Engineer: What surface does the binder cover on our target, the archease domain-containing protein from Candidatus Jorgensenbacteria?

The target sequence is: MIPFKILEHTADMRIRVQGHTEEEVFQSAALALAAILYPEYEKFKKRPGEYEKIVIEAPDINILLVNFLNEVLSRSEINRKIYPRIKFLKFSPKSLETQIFGFPIDYFDEDIKAVTYHEAEIEQNKRGIFEVILTLDI

The starting 85-residue minibinder is: EVIKILLKLASFYKKIFKELIKAGGDDGSDLAESIFDLVEKAIKKGMSPKGISKIIKRFMSRLPDNEFLQSFLKIFLREILKLLQ

Co-folded model of the target and the binder:
């Protein structure tokens, strides 16, 4: 399983995100945002740091994912950090409570305006892997 | 000094936003805390007007069925941008 793959980078950026569970899809998506914002993200690997708490509710898991990612994106911009790692305290199709672990950075490689709701639907493929295609407004 | 004025404005708009949510019959106190906590942090960090606009607009997209709250946040954003000119 590859957590994410950039499919297209034109006026928008489209990415495929995968996980063995719906929770892992959220983790893979957060990792993808971190990597797009700061391609050298792997050098921040196993360092401890402060967690920030996110609590979000949504009508369904697809909207929950997009709302979560837009909150992570906003926090990245406010704090000038990337958040490649997530710890779920509570997770259901309509709500989440998480801690996100941030690493300070000195630049953003992309200016992501938003994670869009366009065709963002988590589905299982034939191998039982959960997957979603996300469209990022660049 | 401008930061202090902006934070007072945000605190005022937060209080009104909470009352508007309650008047609409929704329990949205977590929602109000979410958006105004982010905006207050952005103001304290000296984020650009463009950055603050992005934060508020992303949050407005989470309210597709509530044009009244969206319009309220648009007014709030407009007031912030006036003070940052």
């Amino acid at each position: 399983m590859i957590p994410f793959k950039i499919l297209e980078h034109t006026a928008d950026m489209r990415i495929r995100v995968q996980g063995h569970t719906e929770e892992e899809v959220f983790q893979s998506a957060a990792l993808a945002l971190a990597a797009i914002l700061y391609p050298e993200y792997e050098k921040f690997k196993k360092r401890p740091g402060e967690y920030e708490k996110i609590v979000i509710e949504a009508p369904d898991i697809n909207i929950l994912l997009v709302n979560f990612l837009n909150e992570v994106l906003s926090r990245s911009e406010i704090n000038r950090k990337i958040y490649p790692r997530i710890k779920f305290l509570k997770f259901s199709p309509k709500s989440l409570e998480t801690q996100i672990f941030g690493f300070p950075i000195d630049y953003f490689d992309e200016d992501i305006k938003a994670v869009t709701y366009h065709e963002a639907e988590i589905e299982q493929n034939k191998r039982g892997i959960f997957e979603v295609i996300l469209t990022l407004d660049i | 000094e401008v930061i202090k004025i902006l934070l007072k404005l945000a605190s005022f708009y937060k209080k009104i936003f909470k009352e508007l949510i309650k008047a609409g019959g929704d329990d949205g106190s977590d929602l109000a805390e979410s958006i105004f906590d982010l905006v207050e942090k952005a103001i304290k960090k000296g984020m650009s007007p463009k950055g603050i606009s992005k934060i508020i607009k992303r949050f407005m997209s989470r309210l597709p069925d509530n044009e009244f709250l969206q319009s309220f946040l648009k007014i709030f954003l407009r007031e912030i941008l006036k003070l940052l000119q």

Analyst: It covers one face of a target helix, running from polar Asn67 and Asn70 to hydrophobic Ile78, plus a neighboring stretch around Asp111. The binder's second and third helices supply most of the contacts. All structures and outcomes here are computed predictions, untested by experiment.

Engineer: The first trial is R62M. What happens when that arginine goes?

Analyst: Binder Arg62, in the third helix, rests against target Asn67 and forms a salt bridge with Glu71. The variant ranks higher and becomes the baseline. Met62 gives up the salt bridge but packs against target Asn67, Asn70 and Tyr117, so a flexible nonpolar side chain probably fits this patch better.

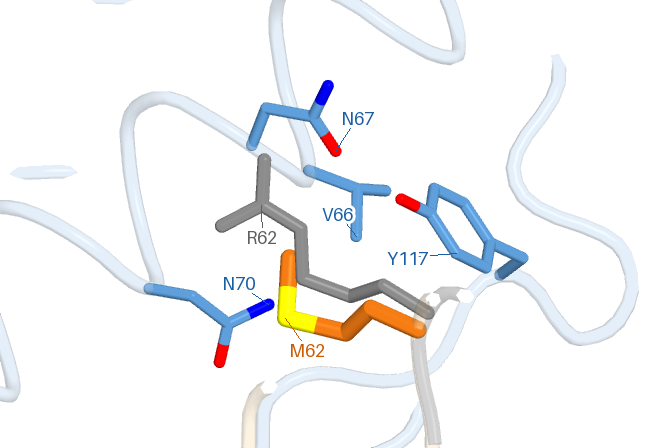
R62M near target Asn67, Asn70 and Tyr117, with the old binder laid onto the new pose; the old side chain is gray, the new one orange and target residues blue. Here and below, any dashes link polar atoms that lie close in one sampled model; the text counts only contacts that most of the models share.

Engineer: What about M47L together with F59Y?

Analyst: The binder's loop residue Met47 touches target Glu77 and Ile78, while Phe59 in its third helix lies against target Asn70. The pair scores above the baseline and is carried forward. Leu47 keeps only the Ile78 contact, and Tyr59 just grazes target Asn67, Asn70, Glu71 and Ser74. These contacts don't explain the gain, and neither substitution can take sole credit.

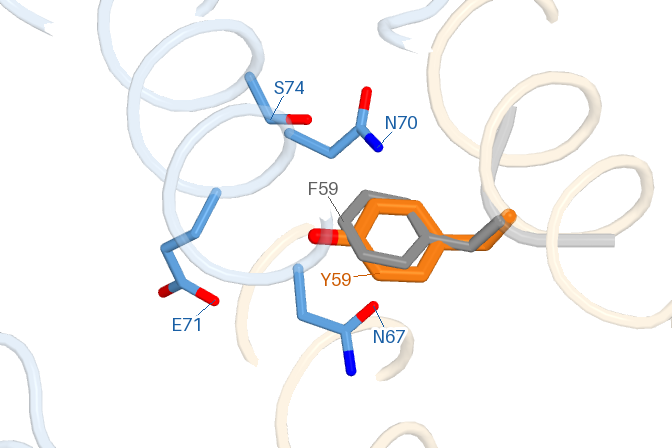
F59Y beside target Asn67, Asn70, Glu71 and Ser74.

Engineer: How does S61P fare?

Analyst: Ser61, in the binder's third helix, only brushes target Ala114. With proline there, the design ranks far lower. Pro61 has no lasting target contact, though binder Tyr59 now meets target Asn70. Proline lacks a backbone hydrogen-bond donor and likely distorts this contact helix.

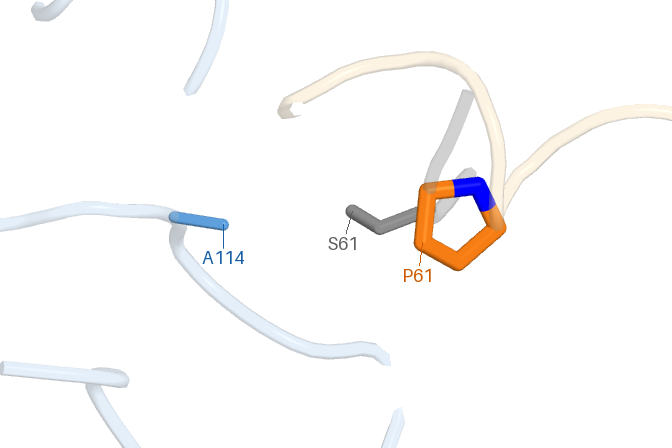
S61P near target Ala114.

Engineer: And E33N combined with S61P?

Analyst: Binder Glu33, in the second helix, has no regular partner on the target, and Ser61 has just its light touch on target Ala114. This trial scores far below the baseline. Neither new residue engages the target, and binder Tyr59 again meets target Asn70. Proline is the likely cause, since it produces a large drop alone.

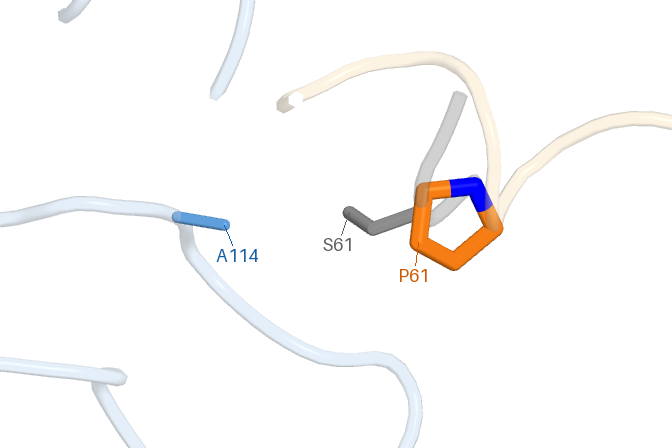
S61P, from the paired substitution, near target Ala114.

Engineer: What does K54R do?

Analyst: Lys54, in the binder's third helix, packs against target Glu77, forms salt bridges with Glu77 and Asp111, and hydrogen-bonds to the Ile112 backbone. Arginine ranks much lower. It keeps the salt bridges and touches target Lys113, but the backbone bond disappears, as does the contact between binder Arg58 and target Ala114. Lysine's compact charged tip may fit where arginine's broad one cannot.

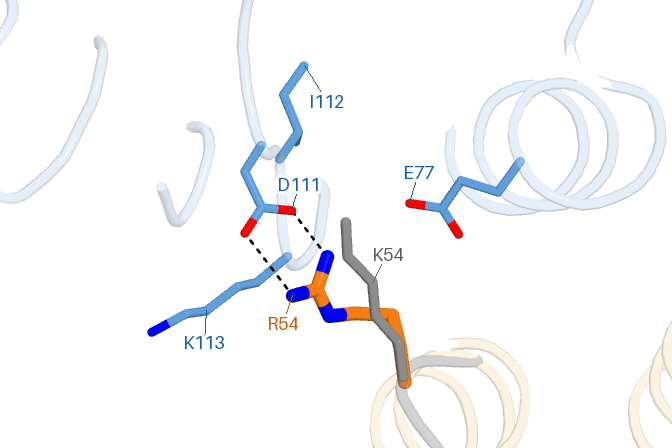
K54R among target Glu77, Asp111, Ile112 and Lys113.

Engineer: The next trial pairs I55V with Y59F. How does it compare?

Analyst: Both sit in the binder's third helix, Ile55 against target Ile78 and Tyr59 loosely over the area around target Asn70. The result is far below the baseline, and the binder cannot be placed reliably. Removing a methyl group and a hydroxyl might weaken both packing and polar interactions, but the effects can't be separated.

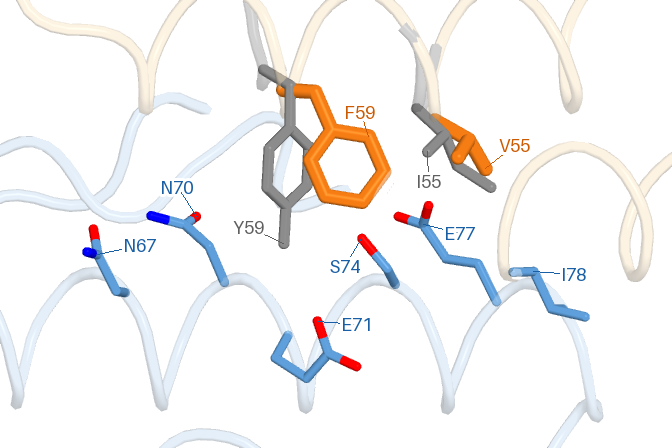
I55V and Y59F with target Asn70, Glu71, Ser74 and Ile78.

Engineer: What if Y59F comes with A42N instead?

Analyst: Binder Ala42, in the second helix, nestles against target Ile78, while Tyr59 skims the target helix. This pair also ranks far lower, with no dependable binding geometry. A larger, polar asparagine may suit Ile78 poorly. Both trials share Y59F, but the starting design accommodates Phe59, so its part remains uncertain.

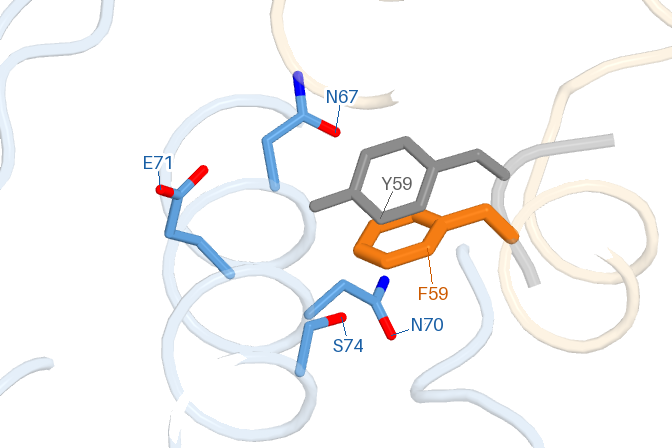
Y59F laid onto the earlier design's pose, near target Asn67, Asn70, Glu71 and Ser74.

Engineer: What about L6A, in the binder's first helix?

Analyst: Leu6 makes no consistent target contact. The ranking is essentially unchanged, and the baseline keeps leucine. Ala6 doesn't engage the target either, though binder Tyr59 settles against target Asn70. The position appears to tolerate a smaller side chain.

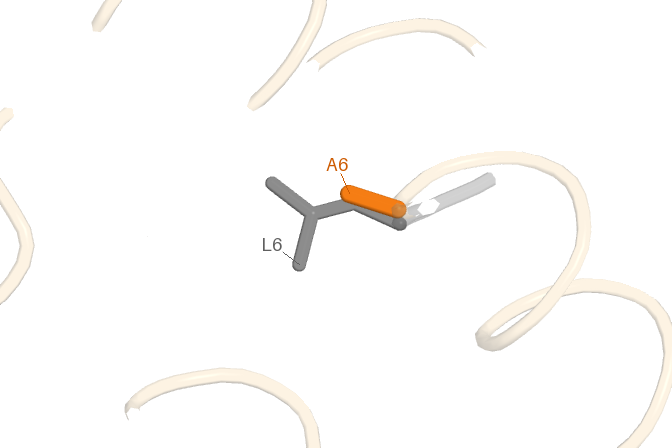
L6A, with no target residue close enough to be drawn.

Engineer: How do S34H and R58Y do together?

Analyst: Ser34, in the binder's second helix, hydrogen-bonds to target Glu71. Arg58, in the third, packs against target Asn70, Leu73 and Ala114, pairs with Glu77, and hydrogen-bonds to Ser74 and the backbone of Ile112 and Lys113. The variant scores far below the baseline, and its placement is too uncertain to read contacts from. Tyrosine probably cannot reproduce arginine's network, though histidine may contribute to the drop.

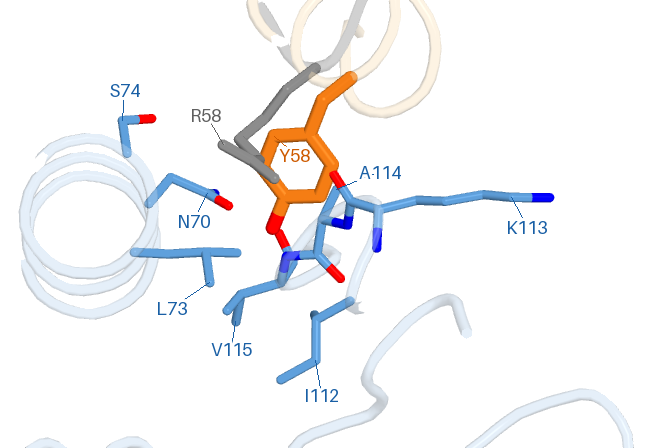
R58Y laid onto the earlier design's pose, near target Asn70, Leu73, Ser74 and Ile112 through Val115.

Engineer: And L47Y?

Analyst: Leu47 reaches from the binder's loop to target Ile78. Tyrosine ranks much lower, leaving no trustworthy model of the complex. Since methionine and leucine both fit here, a bulky, rigid ring may be the problem.

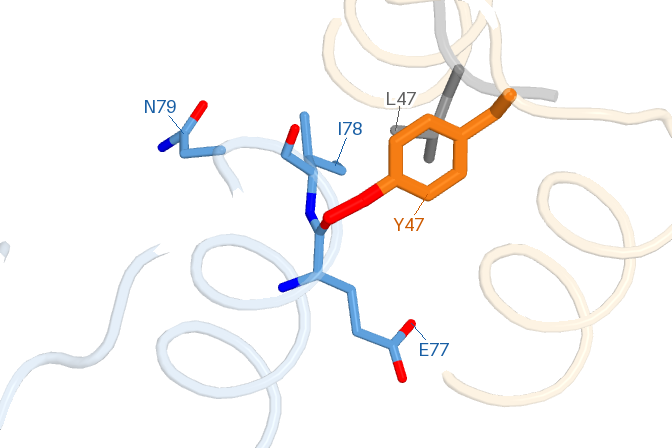
L47Y beside target Glu77, Ile78 and Asn79.

Engineer: What happens with R58K?

Analyst: Binder Arg58 links the target helix, including Ser74 and Glu77, to the backbone of Ile112 and Lys113. Lysine puts the design far below the baseline, and the binding arrangement is unresolved. Positive charge alone seems insufficient: arginine's flat guanidinium group can donate hydrogen bonds across a wider span.

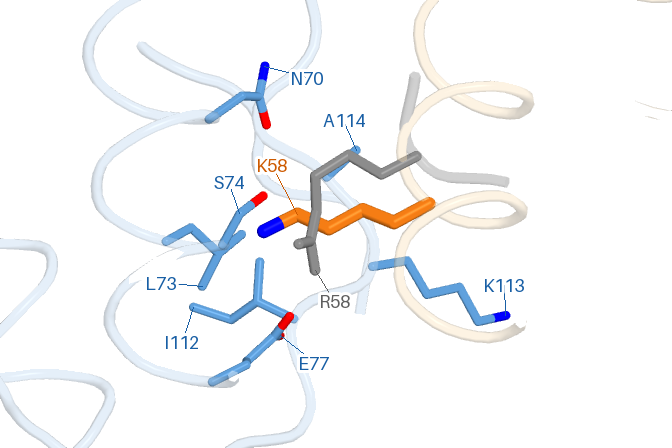
R58K laid onto the earlier design's pose, near target Ser74, Glu77, Ile112 and Lys113.

Engineer: How about I55M with M62F?

Analyst: Binder Ile55 touches target Ile78, and binder Met62 lies against target Asn67, Asn70 and Tyr117. Together the substitutions rank far lower, with no reliable placement. Both keep nonpolar character, which suggests that shape matters, but either could be responsible.

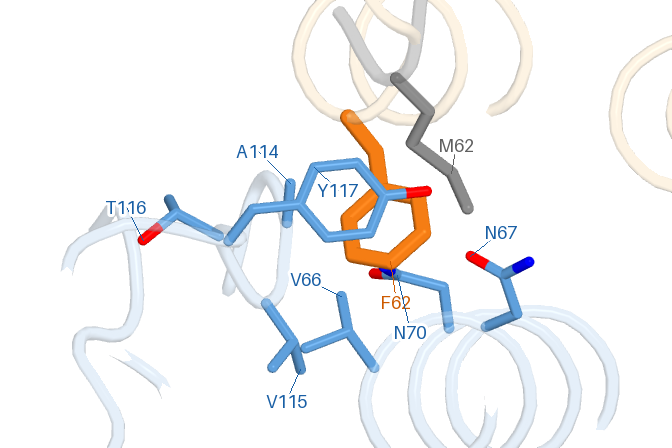
M62F laid onto the earlier design's pose, near target Asn67, Asn70 and Tyr117.

Engineer: What does Y59D give?

Analyst: Binder Tyr59 makes glancing contact with target Asn67, Asn70, Glu71 and Ser74. Aspartate scores far below it, and the predictions settle on no clear interface. The substitution removes the aromatic ring and would put a negative charge near target Glu71, both plausible costs.

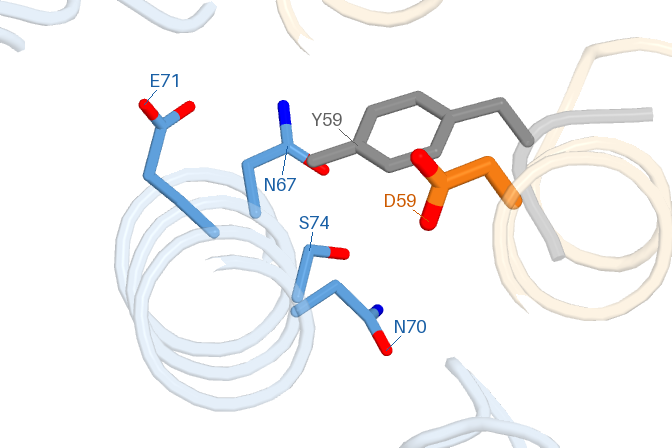
Y59D laid onto the earlier design's pose, near target Asn67, Asn70, Glu71 and Ser74.

Engineer: And A10I with K14E?

Analyst: Ala10 and Lys14 belong to the binder's first helix, and neither has a persistent target contact. This design ranks higher and becomes the baseline. The new residues also stay off the target, but in the second helix, binder Asp30 now touches target Pro59 and hydrogen-bonds to Asn67, which binder Leu31 also contacts. Altered packing or charge within the binder may reposition that helix, though neither substitution is isolated.

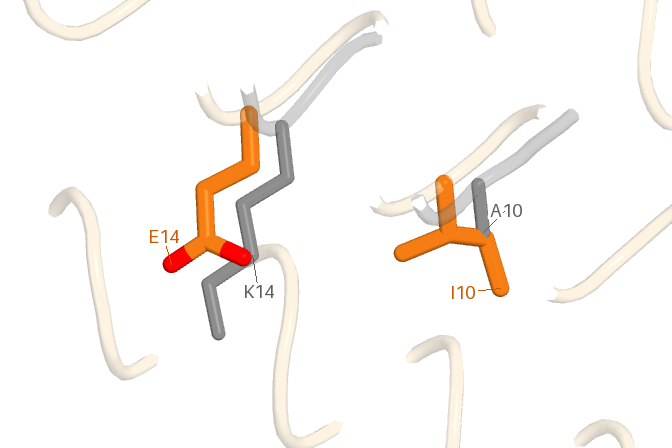
A10I and K14E, with no target residue close enough to be drawn.

Engineer: From that baseline, what do G51K and K74R do?

Analyst: Binder Gly51, in the third helix, and Lys74, in the fourth, have no stable target contacts. The variant ranks far lower. Lys51 lands near target Arg80, while binder Asp30 leaves target Pro59 and Asn67 for the negatively charged Glu57. Repulsion between like charges could explain the drop, although K74R cannot be excluded.

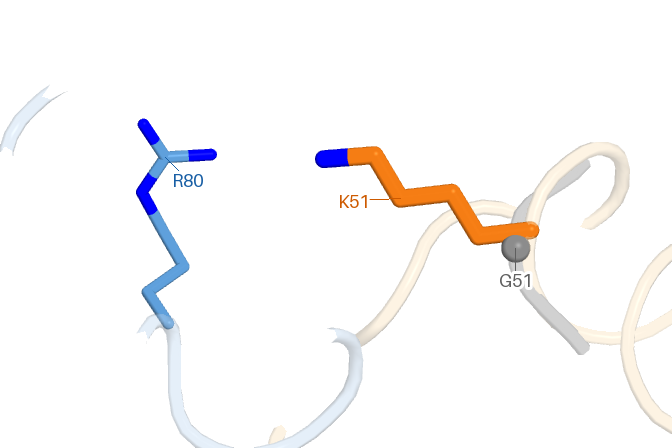
G51K near target Arg80.

Engineer: What about G51K with K54R?

Analyst: Binder Gly51 has no target partner, whereas Lys54 holds target Glu77, Asp111 and the Ile112 backbone. This combination scores far below the baseline. Lys51 forms salt bridges with target Glu77 and Asp111, while Arg54 keeps only the Asp111 bridge and touches target Lys113. The backbone bond is lost, along with the recently gained contacts of binder Asp30 and Leu31. The added salt bridges apparently don't compensate.

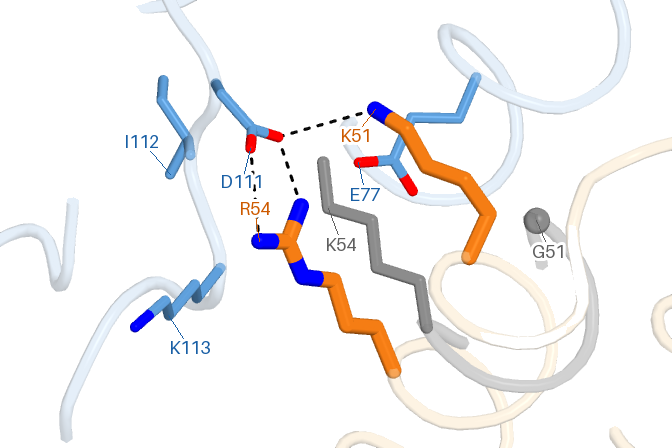
G51K and K54R with target Glu77, Asp111, Ile112 and Lys113.

Engineer: And K54R alone on this baseline?

Analyst: Binder Lys54 starts with the same salt bridges and bond to the target's Ile112 backbone. Once more, arginine ranks much lower. It retains the bridges and touches target Lys113, and binder Tyr59 gains a hydrogen bond to target Glu71. However, binder Asp30 and Leu31 lose their recent contacts. The Ile112 bond is missing in every Arg54 variant, which supports the idea that lysine's geometry matters.

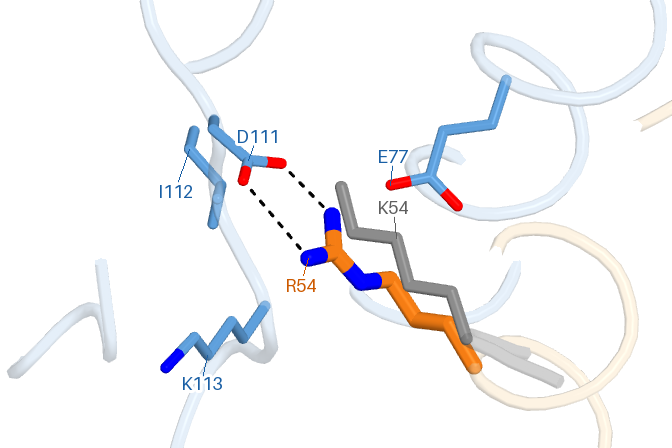
K54R beside target Glu77, Asp111, Ile112 and Lys113.

Engineer: Which design is best overall?

Analyst: The one carrying R62M, M47L, F59Y, A10I and K14E. It ranks far higher than the start, and its interface is predicted with confidence.

Its sequence is: EVIKILLKLISFYEKIFKELIKAGGDDGSDLAESIFDLVEKAIKKGLSPKGISKIIKRYMSMLPDNEFLQSFLKIFLREILKLLQ

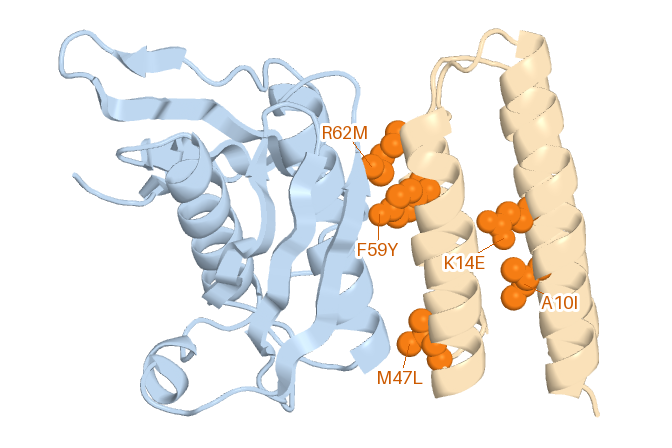
The final complex, with the target pale blue, the binder pale orange and the side chains that differ from the start as orange spheres.

Engineer: So what does this target want from a binder?

Analyst: The predictions favor arginine at binder position 58 and lysine at 54, each pairing with target Glu77 while hydrogen-bonding to the target backbone around Ile112. They favor nonpolar cover for target Ile78, supplied by binder Leu38, Ala42, Leu47 and Ile55, with Lys41 and Lys45 alongside.

Along the polar part of the target helix, the preferred binder has flexible Met62 against target Asn67, Asn70 and Tyr117, and aromatic Tyr59 touching target Asn70 and bonding to the Glu71 backbone. Binder Asp30 and Ser34 add hydrogen bonds to target Asn67 and Glu71, respectively. Away from the interface, binder Ile10 and Glu14 are favored as a pair.

The predictions argue against exchanging lysine and arginine at binder positions 54 or 58, and against proline at 61, aspartate at 59 or tyrosine at 47. Lysine at 51 and the substitutions tried at 34, 42 and 55 also look unfavorable, though that evidence comes only from combinations.